A protein surface that mixes acidic, basic and neutral polar side chains with a few nonpolar ones poses a problem of compensation: each polar group that a binder buries loses water and needs a suitable partner in return. The site considered here, on a bacterial DUF4375 domain-containing protein, was such a surface, and was mostly helical. The binder was an antibody Fv. All structures and changes in binding were computed, not measured.

Target sequence: MATTEERDIFNNEYVQIYTNGSGNIVLLFQNEVEKTLAIGEQMNEINEEAYMNGYNWDAFFNYYLEENAPDILESMESDPEAGSYAAYFEDTAENEQKAKRFADIIISLIENEEEIYKILREKGDEIEWD

Starting design: VH: EVQLVESGGGLIQPGGSLRLSCVVSGFNVIFNIMSWIRQAPGKGLEWVSVIYGSGEIYYADSVKGRFTISRDSSQNTLYLQMNSLRAEDTAVYYCARDNGALDAWGQGTLVTVSS VL: DIQMTQSPSPLSASVGDRVTITCQASQDIGSLLNWYQQKPGKAPKLLIHDASTLQAGVPSRFSGSGSGTDFTFTISSLQPEDIATYYCQQNDDEELTFGGGTKVEIK

Structure prediction before any mutation:
């Protein structure tokens, strides 16, 4: 049974997962730390539409998940803003695992950023940046 | 096409070492959760180790301190370094990809530890 | 770690029989349970994930149900090609665990 208690599920420099008091699992991506800002600048060098604010990270993650983990995408709703990215899941055990898998994907991409750049070079025009 | 191919099994004396390899095609080993699973002759499946896309690693208690999981992105290969081998490590070793379930498996490679 | 208890083992049945295998977790794992089929000399094959979701291409005679600690795998009408060992496996923990397996044989 999902609980409304607030709890921390995962914490890393780039990604946090926690529950809120409204029955949601929240994944926060830290798009404005030194490493992710540097990656975003390089992405913008590759593709002029990739300003890599929260909306653009949402666009990139939606593309990546559709191709690589569509079950995660089907269970989440994103709430991007210019300065932040968040994804919301209903608080269930299944969705906690999906949120953890999404965090794992994010961390692996940020720590192996050449894959991000390859995707932009090869598929950047297929991404819906708005 | 997703394909996983294990190799490196063989006959070894107790106390010896072997390194298993799992060459992967159809996906990148470093962007996927990868596990080793083993099966002693006539017995059930036993999980051995996992490496996450992020690089986090976990081991079964029975192999901690003796086995090391690793990967090499340039060769798209998963490894299991097995040291201080014991008779109870005799098994077919499988590598597998985990997407919430182990949805792709190799054919297995046999490790026999016998004096 | 999470202990998985699987029964019966072994199981003999006739072609056409309904076959039921149960799996019990030592703690609540939600629906985070998978079922595998392993034929002699072959690697295991994923049949069902998330307790009840069939993999693409898996015949509809296979089904799974349950949540929490008690799970059931069913073959509605046993076919000769279903002779295999079946394993449950929890995915609630970073340290995966399998049930002991159920060998299904034809009488």
């Amino acid at each position: 049974m999902a609980t409304t208690e607030e709890r921390d599920i995962f914490n890393n420099e780039y990604v946090q997962i926690y529950t809120n008091g409204s029955g949601n699992i929240v994944l926060l991506f830290q798009n404005e730390v030194e490493k992710t800002l540097a990656i975003g600048e390089q992405m913008n060098e590759i593709n002029e539409e990739a300003y890599m604010n929260g909306y653009n990270w949402d666009a990139f993650f939606n593309y990546y998940l559709e191709e690589n983990a569509p079950d995660i995408l089907e269970s989440m709703e994103s709430d991007p803003e210019a300065g932040s990215y968040a994804a919301y899941f209903e608080d269930t055990a299944e969705n906690e695992q999906k949120a953890k898998r999404f965090a794992d994907i994010i961390i692996s991409l940020i720590e192996n950023e050449e894959e991000i750049y390859k995707i932009l070079r090869e598929k950047g025009d297929e991404i819906e940046w708005d | 096409e997703v394909q996983l191919v294990e190799s490196g099994g063989g006959l070894i004396q107790p106390g010896g070492s072997l390194r298993l390899s799992c060459v992967v095609s159809g996906f990148n080993v470093i962007f996927n959760i990868m596990s080793w699973i083993r099966q002693a002759p006539g017995k059930g499946l036993e999980w051995v180790s996992v490496i996450y896309g992020s690089g986090e690693i976990y081991y079964a208690d029975s192999v901690k301190g003796r086995f090391t999981i690793s990967r090499d992105s340039s060769q798209n290969t998963l490894y299991l370094q097995m040291n201080s081998l014991r008779a109870e490590d005799t098994a077919v070793y499988y590598c597998a990809r985990d997407n919430g379930a182990l949805d792709a498996w190799g054919q297995g490679t046999l490790v026999t530890v016998s004096s | 770690d999470i202990q998985m208890t699987q029964s019966p083992s072994p199981l003999s049945a006739s072609v056409g029989d309904r076959v039921t295998i149960t799996c019990q977790a030592s703690q609540d794992i939600g629906s985070l349970l998978n079922w595998y089929q392993q034929k002699p000399g072959k690697a295991p094959k994923l049949l069902i994930h998330d307790a009840s979701t069939l993999q693409a291409g898996v015949p509809s005679r296979f089904s799974g149900s349950g949540s929490g600690t008690d799970f059931t795998f069913t073959i509605s009408s046993l076919q000769p090609e279903d002779i295999a060992t079946y394993y449950c496996q929890q995915n609630d923990d970073e340290e995966l665990t399998f049930g002991g397996g159920t060998k299904v044989e034809i009488k």

Numbering is sequential along each chain; antibody residues are marked heavy or light, and unmarked residues belong to the target. Initially, heavy I30 and F31 lay against the stretch from S108 to E115, heavy Y52, G53 and S54 gathered around D104, and light L32 covered A93, E94 and Q97.

The model suggested that N to K at heavy position 28, in CDR-H1, left affinity far lower than before. The asparagine had only grazed E115. The lysine formed a salt bridge with it, but also approached the like-charged K118, and the pose shifted. Repulsion or the displacement may have outweighed the new ion pair.

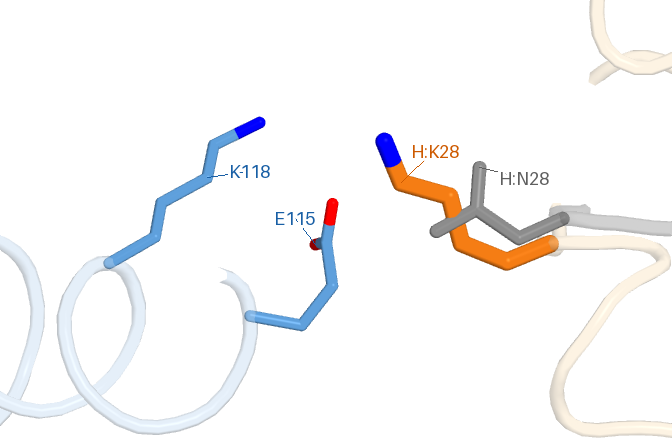
N to K at heavy position 28 near E115 and K118, with the old side chain gray, the new one orange and target residues blue. Only one of the repeated predictions is pictured each time, with dashes for its possible hydrogen bonds; only those that persist from model to model count as bonds in the text.

Y to H at heavy position 52 (CDR-H2), S to Y at light 31 (CDR-L1) and D to L at light 92 (CDR-L3), placed in the starting design, shifted predicted binding unfavorably. Histidine rested on D104 as tyrosine had, and light 31 remained marginal to E94. Light L92 and N91 gained backbone hydrogen bonds to Q97, so the contacts did not explain the decline.

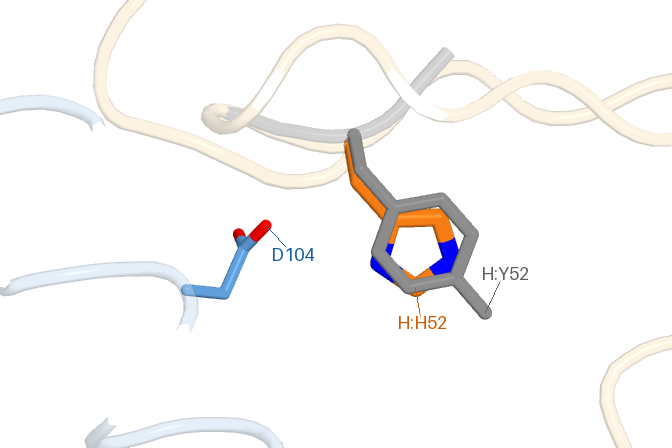
Y to H at heavy position 52, beside D104.

With I to K at heavy position 30 and N to L at heavy 99 (CDR-H3), the starting design was predicted to remain much the better binder. The isoleucine had packed against N112, and the asparagine had lain at the edge of R101. The variant could not be placed reliably, so neither the added charge nor the lost amide could be singled out.

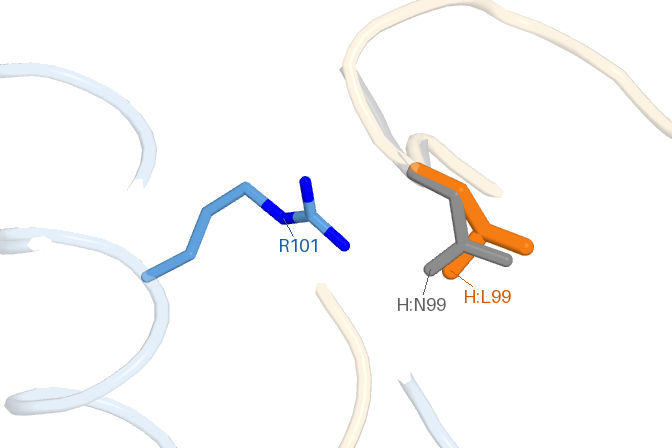
N to L at heavy position 99 near R101, with the variant overlaid on the earlier pose.

F to L at heavy position 31, in CDR-H1, yielded a binder expected to grip the target far more firmly, and it became the best design so far. Leucine kept the phenylalanine's contacts with S108, L109 and E115 but gave up N112. Heavy N28 gained a hydrogen bond to E115, and the heavy N99 backbone gained one to R101. The smaller, more flexible side chain plausibly fitted the helix better, letting other groups settle against the target.

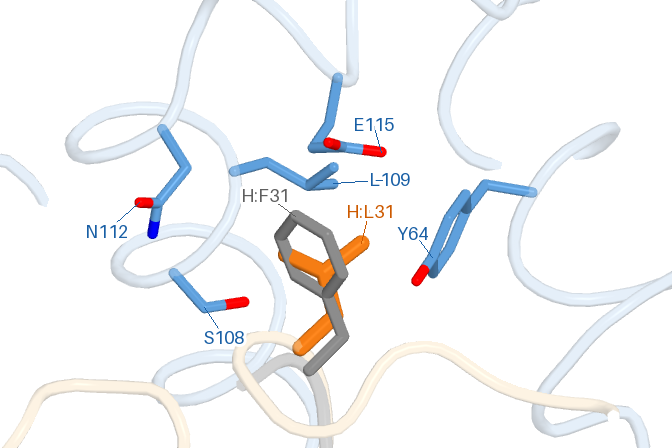
F to L at heavy position 31, among Y64, S108, L109, N112 and E115.

According to the model, S to Y at heavy position 54, in CDR-H2, lowered affinity greatly. Serine had bonded to D104 through both backbone and hydroxyl while packing against I107. Tyrosine kept the backbone bond, added another to S108 and leaned on D104 and I107, but lost the side-chain hydrogen bond. A short hydroxyl-bearing residue appeared to suit this carboxylate better than a bulky ring.

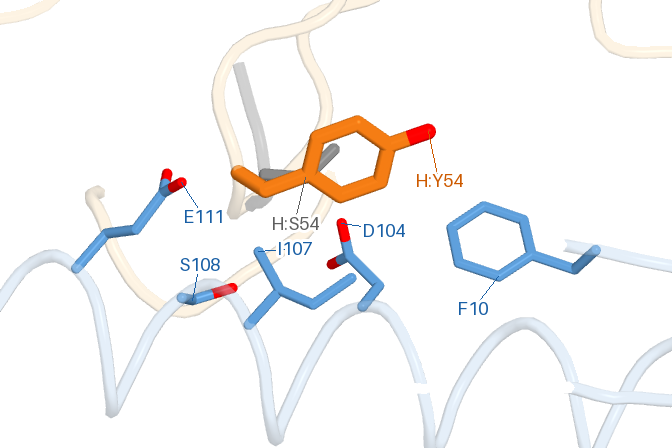
S to Y at heavy position 54, with D104, I107 and S108.

Introducing I to S at heavy position 30 and Y to R at heavy 52 moved computed binding sharply in the unfavorable direction. Arginine formed a salt bridge with D104, but serine merely brushed N112, where isoleucine had packed. Heavy N99 also exchanged its backbone bond to R101 for a side-chain bond. The ion pair may not have repaid the loss of aliphatic and aromatic surface.

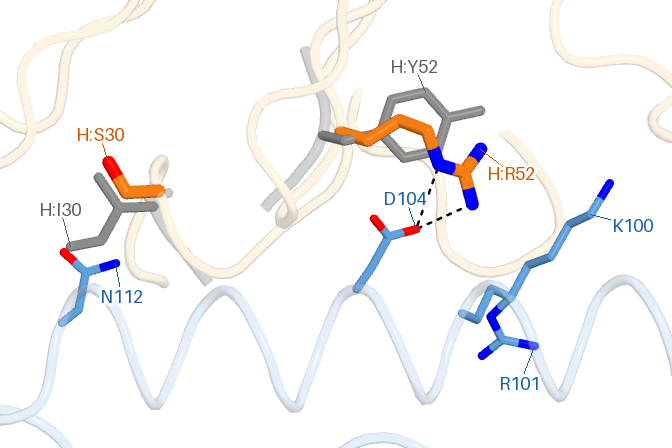
Y to R at heavy position 52 and I to S at heavy 30, with R101, D104 and N112.

Against a variant carrying Y to H at heavy position 52, L to Q at light 32 (CDR-L1) and N to H at light 91 (CDR-L3), the best design so far was predicted to bind much better. No dependable pose emerged. The mutations replaced the tyrosine on D104, the leucine spanning A93, E94 and Q97, and an asparagine peripheral to Q97. Making the leucine polar may have been costly, but was not tested alone.

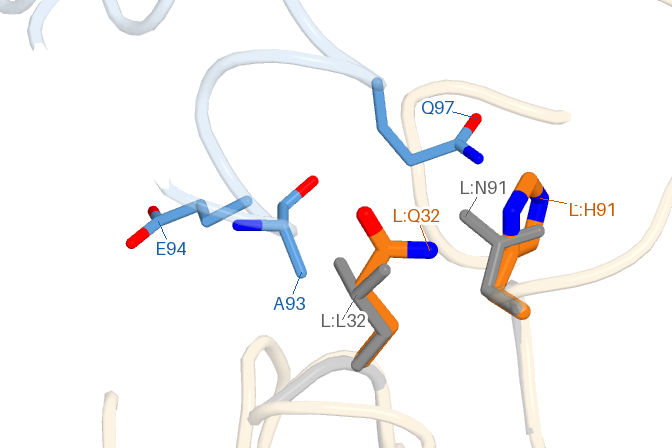
L to Q at light position 32 and N to H at light 91, overlaid on the earlier pose near A93, E94 and Q97.

S to K at light position 31 and D to L at light 92 gave a binder modelled to hold the target more firmly, and both were carried forward. Where serine had scarcely reached E94, light K31 packed against it and made a backbone hydrogen bond. Light 92, whose backbone had bonded to Q97 in the preceding design, now only skimmed it. Both mutations made the light chain less negative near the acidic E94, which may have helped, although no salt bridge appeared.

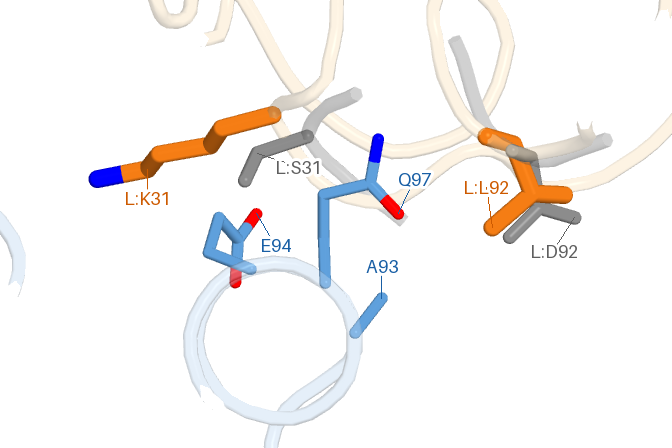
S to K at light position 31 and D to L at light 92, with A93, E94 and Q97.

The model indicated that L to I at heavy position 31 left affinity lower than before. Isoleucine kept S108 and E115 but traded L109 for N112, and light D50 came close to the like-charged D71. Since the two side chains are isomers, shape was the likely cause: branching nearer the backbone seemed to forfeit the nonpolar contact with L109.

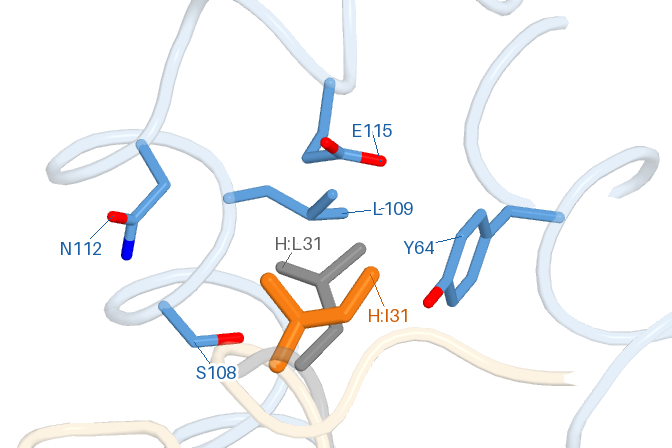
L to I at heavy position 31, among S108, L109, N112 and E115.

N to Y at heavy position 28, N to D at heavy 99 and L to R at light 32, placed in the best design so far, shifted predicted binding very unfavorably and left the pose uncertain. Heavy N28 had hydrogen-bonded to E115, and heavy N99 to R101 and the backbone of N68. The new charges might have been expected to complement R101 and E94, but three separate contact areas were altered at once and the cause remained unresolved.

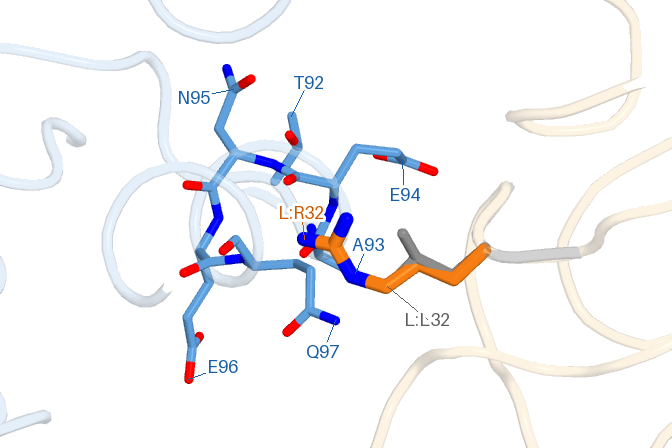
L to R at light position 32, overlaid on the earlier pose beside A93, E94 and Q97.

With S to T at heavy position 54 and G to Y at heavy 100 (CDR-H3), the best design so far stayed far ahead in computed binding. Threonine preserved the serine's bonds to D104 and its contact with I107. Tyrosine packed against K98 and R101, where glycine had hardly made contact. Heavy D98 gained a salt bridge with R101, while heavy N99 lost its backbone bond there. The added bulk may have strained either loop, but the contacts gave no clear explanation.

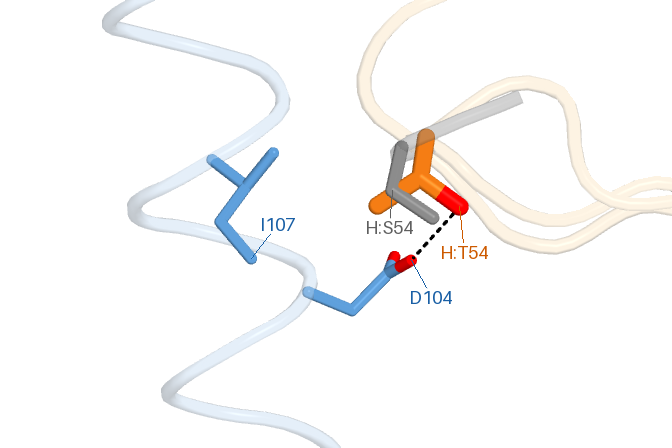
S to T at heavy position 54, with D104 and I107.

S to E at heavy position 54, G to M at light 30 (CDR-L1) and L to R at light 32 produced a binder expected to grip far less firmly. Its placement was unreliable. Glutamate would have set a carboxylate beside D104 in place of a hydrogen-bond donor, a plausible liability. The variant also removed the light-chain leucine's packing and enlarged a glycine at the fringe of E94.

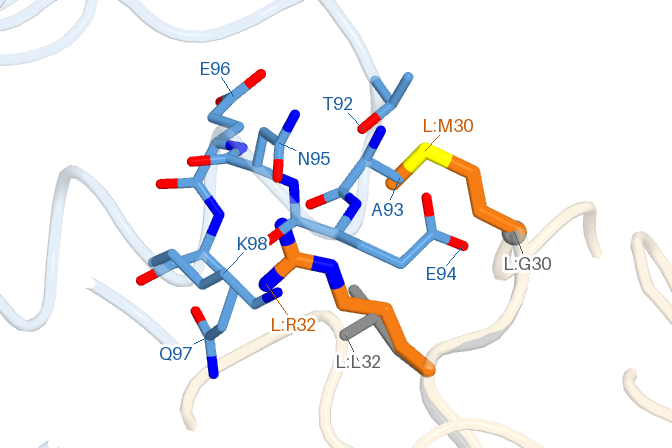
L to R at light position 32 and G to M at light 30, overlaid on the earlier pose near A93, E94 and Q97.

The model suggested that L to M at heavy position 31, Y to F at heavy 52 and G to E at heavy 53 (CDR-H2) left affinity much lower. No trustworthy pose was obtained. The first two were conservative substitutions at the contacts with L109 and D104, respectively. The third put an acid where the glycine backbone had bonded to D104, making repulsion or crowding a reasonable but untested explanation.

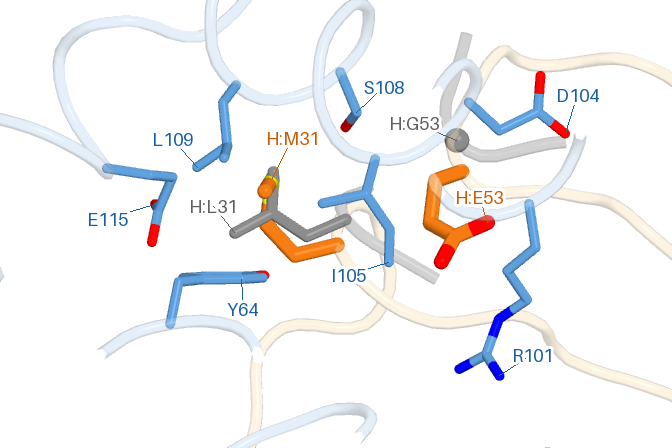
L to M at heavy position 31 and G to E at heavy 53, with D104, S108, L109 and E115.

Adding N to T at heavy position 28, G to A at light 30 and N to Q at light 91 shifted predicted binding favorably, and all three were kept. Threonine packed against E115 in place of the asparagine's hydrogen bond. Alanine lightly touched A93 as well as E94, and glutamine remained peripheral to Q97. These modest, uncharged substitutions may have refined the fit at the rim, though none could be credited individually.

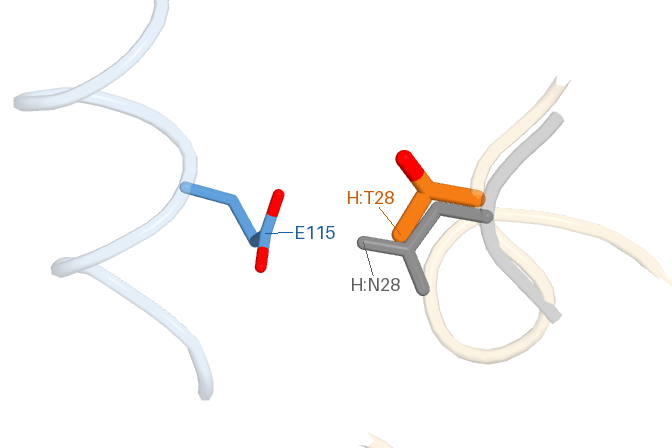
N to T at heavy position 28, beside E115.

With I to V at heavy position 30 and L to Y at heavy 31, the best design so far was predicted to remain by far the better binder. The variant had no well-defined pose. Valine shortened the side chain that had met N112, and tyrosine restored a ring where leucine had fitted against S108, L109 and E115. The result was consistent with the earlier preference for leucine over phenylalanine, although valine may have contributed.

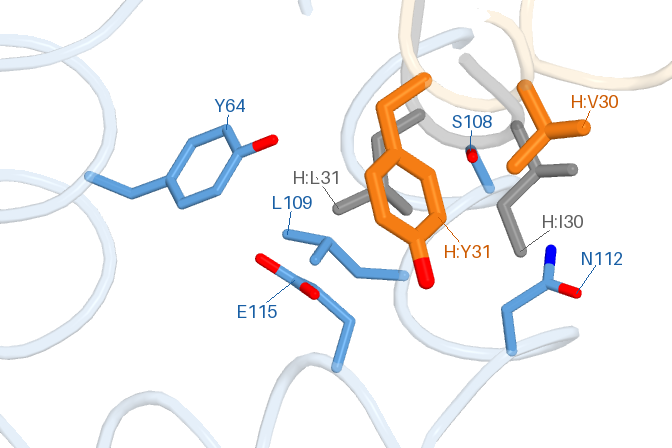
L to Y at heavy position 31 and I to V at heavy 30, with S108, L109, N112 and E115.

The best design overall combined heavy T28 and L31 with light A30, K31, Q91 and L92. It was predicted to bind far better than the starting design, with a confidently modelled interface in which the light L92 backbone bonded to Q97.

Final design: VH: EVQLVESGGGLIQPGGSLRLSCVVSGFTVILNIMSWIRQAPGKGLEWVSVIYGSGEIYYADSVKGRFTISRDSSQNTLYLQMNSLRAEDTAVYYCARDNGALDAWGQGTLVTVSS VL: DIQMTQSPSPLSASVGDRVTITCQASQDIAKLLNWYQQKPGKAPKLLIHDASTLQAGVPSRFSGSGSGTDFTFTISSLQPEDIATYYCQQQLDEELTFGGGTKVEIK

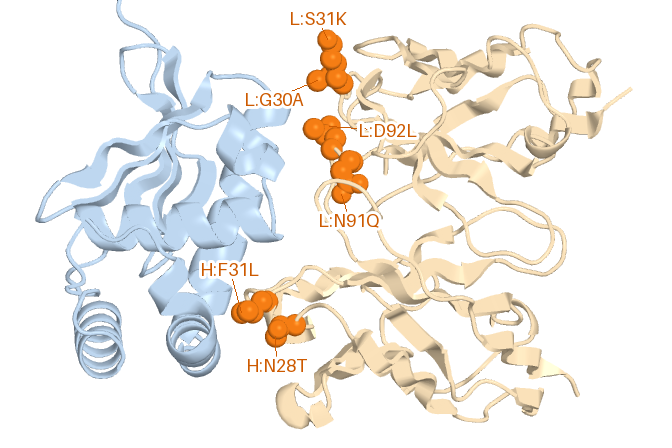
The final complex, with the target pale blue, the binder pale orange and side chains that differ from the start as orange spheres.

The predictions favored leucine at heavy 31 against S108, L109 and E115, ahead of phenylalanine or isoleucine, flanked by isoleucine at heavy 30 on N112 and a small neutral residue at heavy 28. Around D104, they favored tyrosine at heavy 52, glycine at 53 and a small hydrogen-bond donor, serine, at 54, with heavy N99 bonding to R101. On the light chain, they favored leucine at 32 across A93, E94 and Q97, with lysine at 31 and leucine at 92 as a pair. Apart from heavy 28, 31 and 54, these preferences rested on combined mutations. The predictions argued against lysine near K118 and aromatic bulk at heavy 31 or 54 and, less directly, against acids beside D104 or polar replacements for light L32. A new salt bridge was not in itself enough to improve predicted binding.